A binder at this site has to cover a greasy patch of leucine, isoleucine and methionine side chains while accommodating the acidic and basic groups around it. The target is the serine-threonine/tyrosine-protein kinase catalytic domain-containing protein from fabids, possibly just one domain of it, and the binder is an 85-residue miniprotein. All structures and changes in binding described here are computed, not measured.

Target sequence: MLKINAKSDVYSYGVVLLEIITRKRPVDPSFTDGQHVIQWVRGHLKSKKDPVEILDPKLQGYPDTQIQEMLQALGISLLCTSNWADDRPTMKDMMALLREI

Starting binder: SETVEEIIERVERKLREHPNDLAVVRRRLARLVLLSGLAAGSGNEKNQSSVKRILKFIAENHPELRDLAERVASLQAHLAEEVKQ

The predicted pose of the binder on its target:
Amino acid sequence: MLKINAKSDVYSYGVVLLEIITRKRPVDPSFTDGQHVIQWVRGHLKSKKDPVEILDPKLQGYPDTQIQEMLQALGISLLCTSNWADDRPTMKDMMALLREI
Amino acid sequence: SETVEEIIERVERKLREHPNDLAVVRRRLARLVLLSGLAAGSGNEKNQSSVKRILKFIAENHPELRDLAERVASLQAHLAEEVKQ
Repeated sequence: MLKINAKSDVYSYGVVLLEIITRKRPVDPSFTDGQHVIQWVRGHLKSKKDPVEILDPKLQGYPDTQIQEMLQALGISLLCTSNWADDRPTMKDMMALLREI
Repeated sequence: SETVEEIIERVERKLREHPNDLAVVRRRLARLVLLSGLAAGSGNEKNQSSVKRILKFIAENHPELRDLAERVASLQAHLAEEVKQ
């Protein structure tokens, strides 16, 4: 498979980033049906709930600039954990994404 | 525009200026995840060492983040080794 090693590593980075953002483990006891944190996050967004609810609860109530930074990191993590490896950012794309944050 | 090295230095500076503000530390750790992948994926050994040093600082000063910081360091080492191959 083309790019499998680099894209697999991007995926792994995305999972760790989600753990930092949400304070949930990849398969967290609080999740229903044994789902993975990726599924939990994507399900929450598909349900059109406020993305702020995904963030670490201790960050809720913080200034908007801090919340926006973590929401941007959330967006990056979703790109990194795309089901299709070719849809995941390259390391060059990561540079551009870092400058936006 | 700011280089990757300059971004890493700014992250380290903010961590040292706000060492007890967990919200700051967690946000900087999130940014370090991205910098770690970039440093390893580009084969930039200097930036890898800088990110590793900062991850070690976080692990030593914030036990609640130690596991996550160490996992990032392990991911960086794994990707860096793959790039050399």

The binder meets the target mainly through helices 2 and 4. Every replacement is made in the binder, on the best design so far.

## Variant 1: L79K

L79K is predicted to leave the binder about as potent as the starting design. Leu79, in helix 4, packs against target Asp9 and Met91, whereas lysine only grazes Asp9 and forms no salt bridge. Binder Ser36 and His78 also lose hydrogen bonds, so the contacts do not explain the tolerance. Leucine stays.

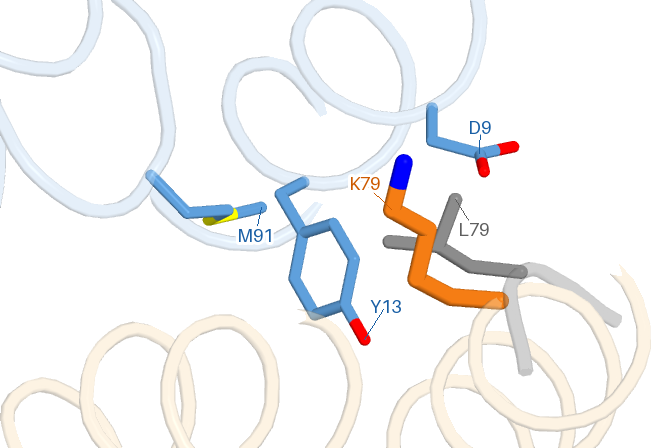
L79K, with the old side chain gray, the new one orange, and target Asp9, Tyr13 and Met91 blue. The close-ups each come from a single predicted structure, whose polar contacts are dashed; the text follows the consensus of the predictions, so the two can differ.

## Variant 2: G37V

For G37V, the prediction is greatly improved binding. Gly37, in helix 2, hardly reaches target Tyr13 and Met91, while valine packs against both and against Met94. It probably fills a hydrophobic gap that glycine leaves open. G37V is carried forward.

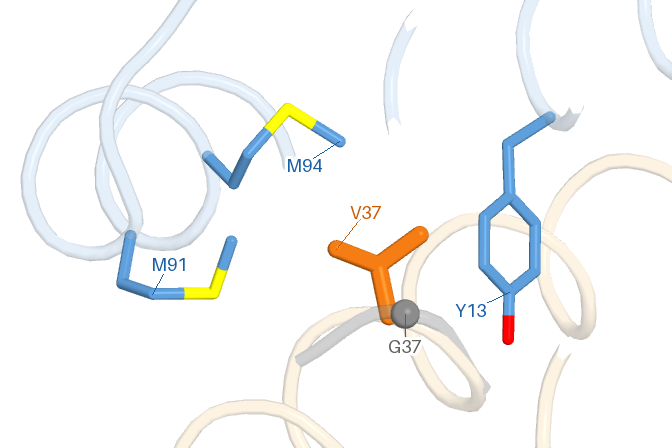
G37V beside target Tyr13, Met91 and Met94.

## Variant 3: I7R

If we introduce I7R, we expect tighter binding. Ile7, in helix 1, rests on target Leu98; arginine instead hydrogen-bonds to the backbone of Leu98 and Arg99. These residues end a helix, where free carbonyls plausibly welcome a positively charged donor. I7R is kept.

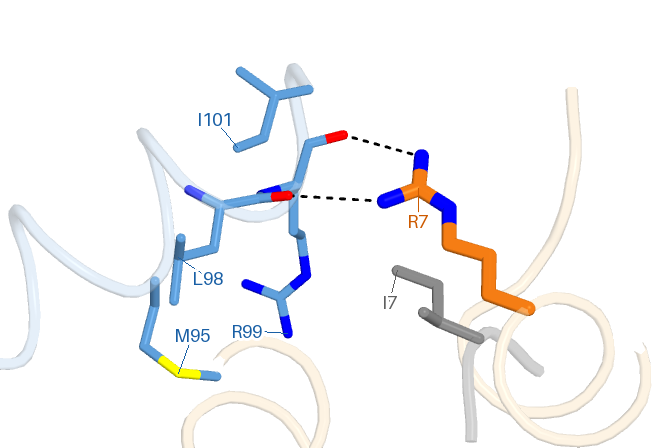
I7R near target Leu98, Arg99 and Ile101.

## Variant 4: R31K

R31K should leave predicted potency about level with the best design so far. Arg31, in helix 2, forms a salt bridge with target Glu69, while lysine merely brushes Ile101. Binder Arg27 and Arg28 also pair with Glu69, which may make this bridge dispensable. Arg31 remains.

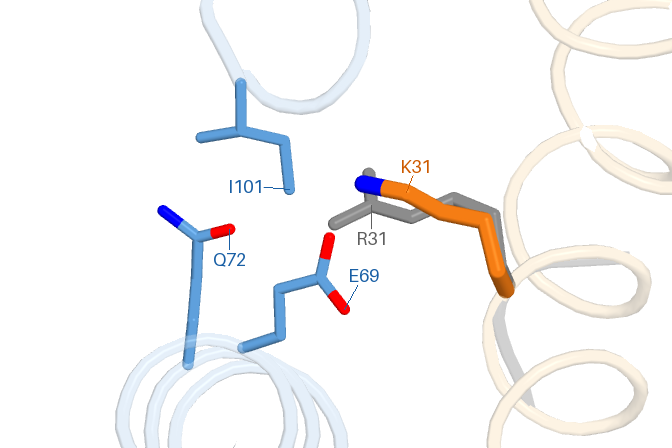
R31K with target Glu69, Gln72 and Ile101.

## Variant 5: R7W and E82K

For R7W with E82K, the prediction is greatly weakened binding. Trp7 loses arginine's backbone hydrogen bonds and finds no stable contact. In helix 4, Lys82 turns a like-charge approach to target Asp9 into a salt bridge and packs on target Ile4. That looks favorable, making position 7 the likelier cause, though neither replacement is tested alone. Both are dropped.

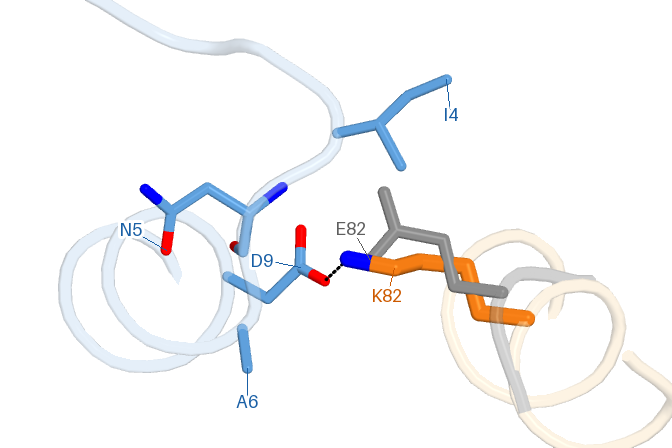
E82K near target Ile4, Asn5, Ala6 and Asp9.

## Variant 6: Q76W

With Q76W, we expect looser binding. Gln76, in helix 4, hydrogen-bonds through its backbone to target Tyr13, but tryptophan holds no lasting contact. Binder Arg7 also loses its hydrogen bonds, suggesting that the bulky ring shifts how the binder sits. Gln76 stays.

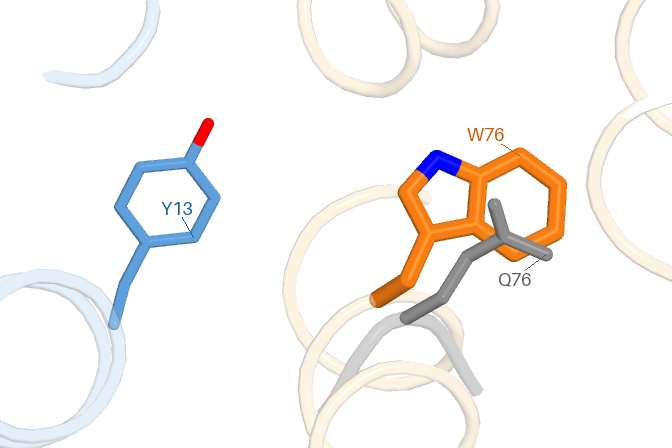
Q76W beside target Tyr13.

## Variant 7: L68Y and L75A

L68Y with L75A is predicted to make the binder far less potent. Both lie in helix 4. Tyr68 packs on target Glu19 and Ile20 as leucine does, while Ala75 keeps target Tyr13 but loses Ser12 and Val16. A cavity at 75 is a plausible cause, although a poor tyrosine fit cannot be excluded. Both leucines stay.

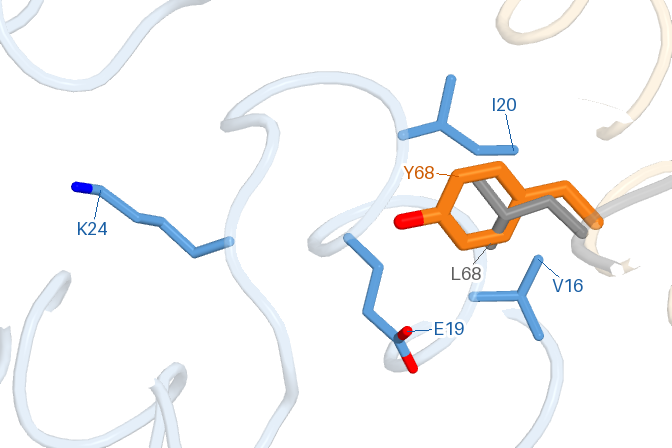
L68Y near target Val16, Glu19 and Ile20.

## Variant 8: L75M

For L75M, predicted binding is essentially unchanged. Methionine preserves leucine's packing on target Ser12, Tyr13 and Val16, and its backbone gains a hydrogen bond to Tyr13. Either long hydrophobic side chain seems able to fill this space. Leu75 is retained.

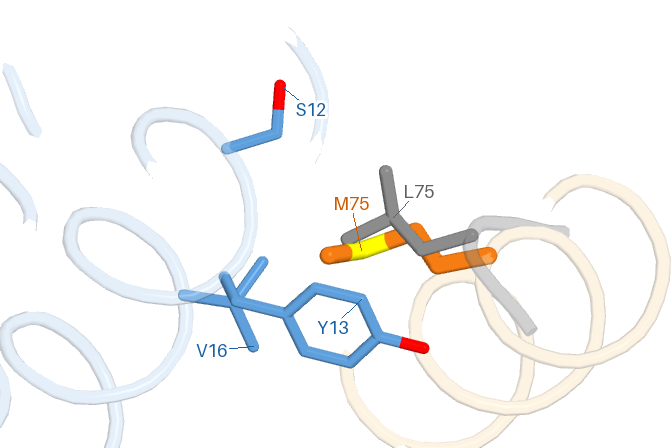
L75M against target Ser12, Tyr13 and Val16.

## Variant 9: R26V

If we introduce R26V, we expect binding to hold steady. Arg26, in helix 2, bridges to target Asp56 and hydrogen-bonds to the Ile20 backbone, but sits near the like-charged Arg23. Valine simply packs on target Ile20 and Arg23, so relief from repulsion may offset the lost polar bonds. Arg26 stays.

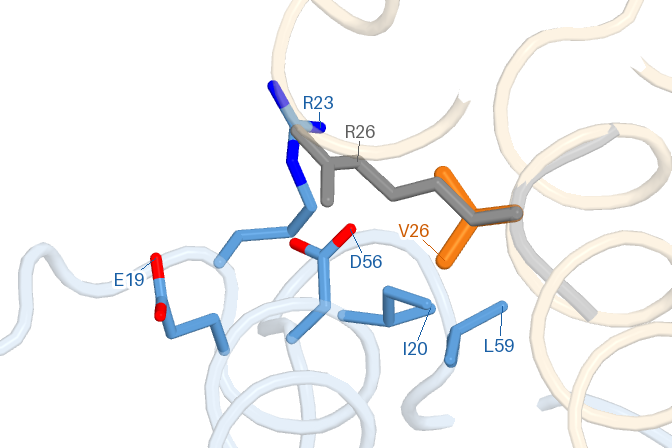
R26V with target Ile20, Arg23 and Asp56.

## Variant 10: R28Q and V37A

R28Q with V37A is predicted to render the binder less potent. In helix 2, Gln28 gives up arginine's salt bridge to target Glu69, and binder Arg27 loses its bridge too. Ala37 still touches target Tyr13 but no longer reaches Leu98. Weaker charge pairing and thinner packing could both contribute. Neither is kept.

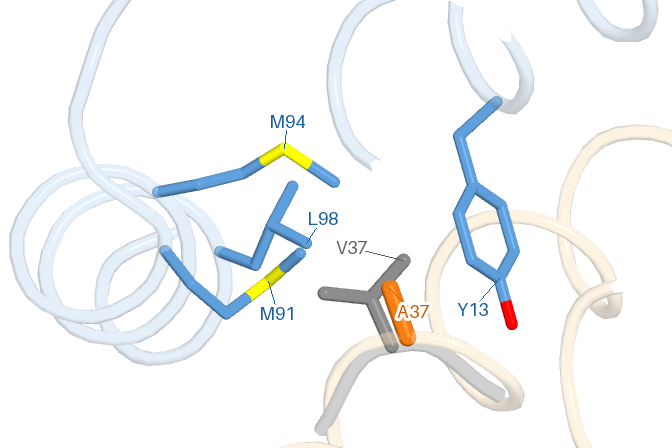
V37A beside target Tyr13, Met91, Met94 and Leu98.

## Variant 11: G41I

For G41I, the prediction is little change in binding. Gly41, in helix 2, only skims target Met95, while isoleucine packs against Met91, Met94 and Met95. The contacts do not explain why this extra hydrophobic packing brings no gain. Gly41 stays.

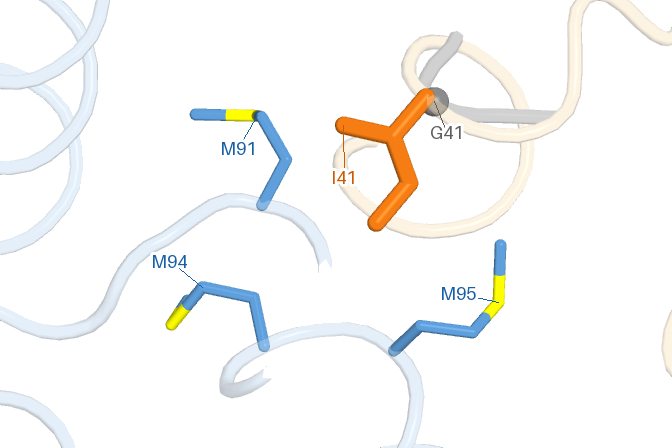
G41I against target Met91, Met94 and Met95.

## Variant 12: R28I and E82L

With R28I and E82L, we expect steady binding. Ile28 loses the salt bridge to target Glu69, while Leu82 removes the charge near target Asp9 and makes only glancing contact with it and Ile4. The effects may cancel, or both may be small. Neither is adopted.

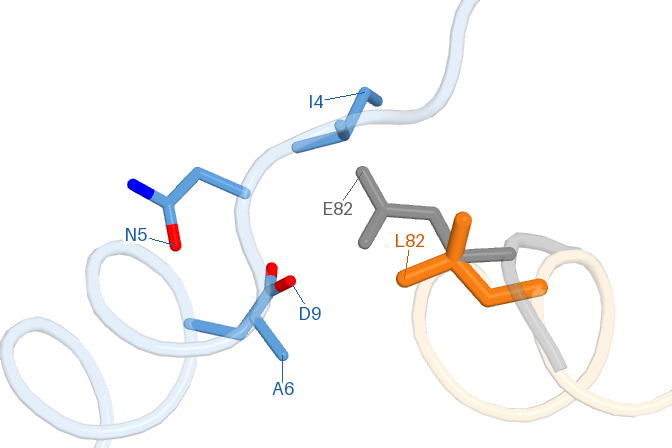
E82L near target Ile4 and Asp9.

## Variant 13: A23S and L79F

A23S with L79F should leave predicted potency about the same. In helix 2, Ser23 trades alanine's packing on target Tyr62 for a hydrogen bond to Asp56. Phe79 rests on target Met91 just as leucine does. These look like even exchanges, and neither is kept.

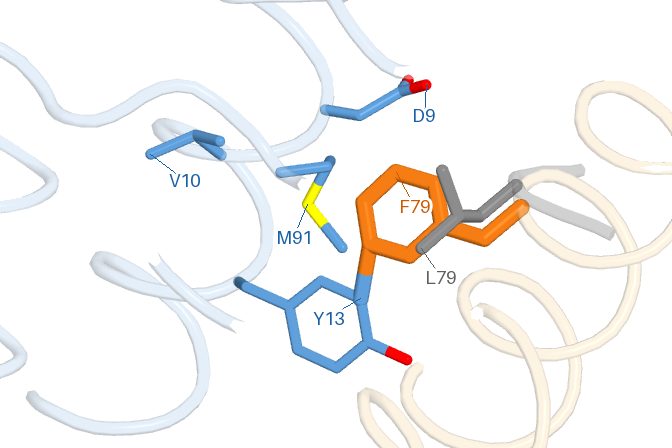
L79F near target Asp9, Tyr13 and Met91.

## Variant 14: L22E and L38A

For L22E with L38A, the prediction is improved binding. In helix 2, Leu22 has no stable contact, whereas glutamate forms salt bridges with target Arg23 and Lys58. Ala38 keeps leucine's contact with target Met95 but loses Leu98. The new charge pairs are an appealing explanation, though the two effects are not separated. Both are carried forward.

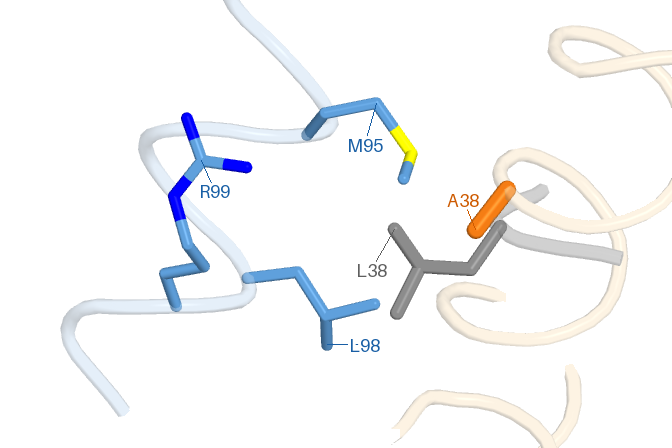
L38A beside target Met95, Leu98 and Arg99.

## Variant 15: A38G and R71A

If we introduce A38G and R71A, we expect much looser binding. Gly38 loses alanine's packing on target Met95 and may destabilize helix 2. In helix 4, Ala71 loses arginine's salt bridge to target Glu19 and most of its contact with Val16. Either loss could matter, and both replacements are dropped.

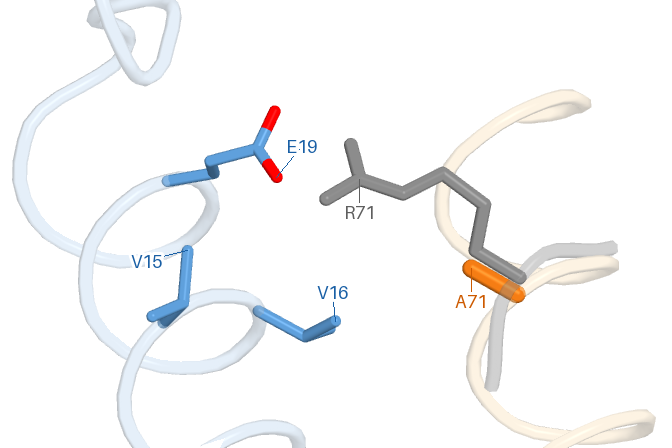
R71A near target Val15, Val16 and Glu19.

## Variant 16: V37G

V37G is predicted to make the binder less potent. Valine's packing on target Tyr13, Met91 and Met94 dwindles to faint contact with the first two. This reversal supports the idea that the hydrophobic gap needs filling. Val37 stays.

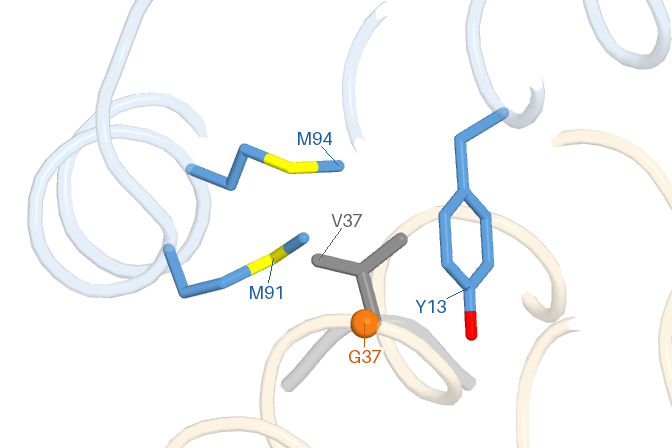
V37G with target Tyr13, Met91 and Met94.

## Variant 17: L34K and E82M

For L34K with E82M, the prediction is greatly weakened binding. Leu34, in helix 2, packs on target Leu17 and Ile76; lysine leaves them for a salt bridge with Glu69 and contacts with Ile101. Met82 packs on target Ala6. Vacating a hydrophobic pocket is the likelier cause, though it is not isolated. Neither is kept.

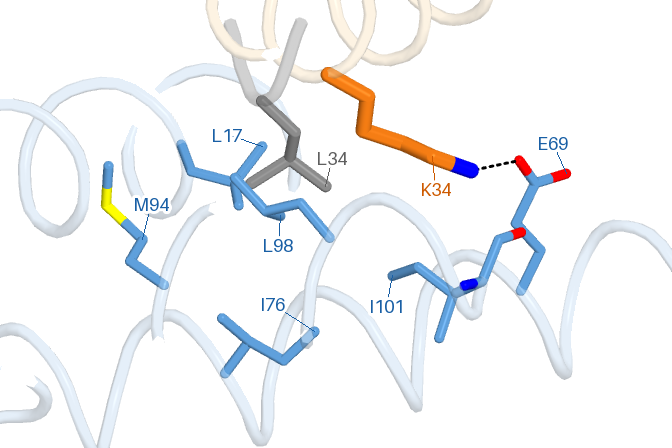
L34K among target Leu17, Glu69, Ile76 and Ile101.

## Variant 18: V37F

With V37F, we expect binding to stay level. Phenylalanine keeps valine's contacts with target Tyr13, Met91 and Met94 and adds Val10, Met95 and Leu98. Binder Arg7 and Leu35 lose their packing on Leu98, so the ring may partly displace existing contacts. Val37 is retained.

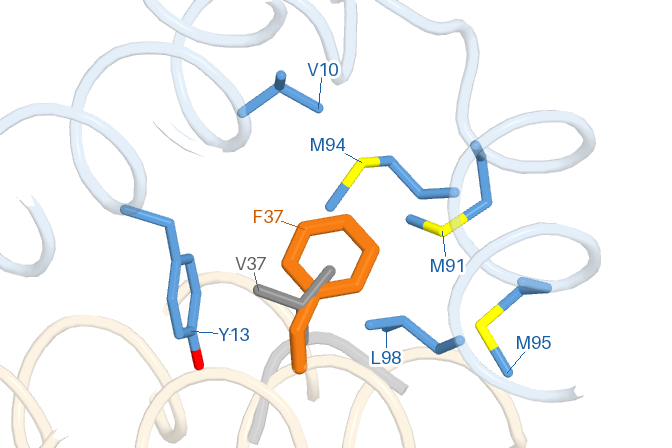
V37F among target Val10, Tyr13, Met91, Met94, Met95 and Leu98.

## The final design

The best design overall is variant 14, which carries I7R, L22E, G37V and L38A. It is predicted to bind far better than the starting design, and its interface is modelled with confidence.

Final binder: SETVEERIERVERKLREHPNDEAVVRRRLARLVLLSVAAAGSGNEKNQSSVKRILKFIAENHPELRDLAERVASLQAHLAEEVKQ

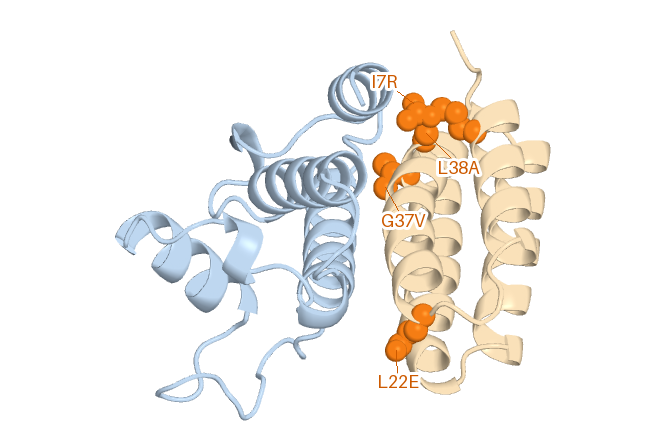
The final complex, with the target pale blue, the binder pale orange, and side chains that differ from the start as orange spheres.

## What this target wants

The predictions favor a filled hydrophobic center. The clearest case is binder position 37, where valine or phenylalanine covers target Tyr13, Met91 and Met94. Leucine or methionine suits position 75. Paired replacements also suggest keeping Leu34 against target Leu17 and Ile76, and Leu68 against Ile20.

Around that center, they favor Arg7 at the target backbone near Leu98. With less certainty, they support Glu22 facing target Arg23 and Lys58, together with Ala38, and Arg71 facing target Glu19. Binder positions 26, 31, 41 and 79 tolerate the changes tried.

The predictions argue against glycine at 37 and tryptophan at 76, and probably against a charge at 34, tryptophan at 7 or a small residue at 75. Once the center is filled, added bulk at 37 or 41 brings no predicted gain.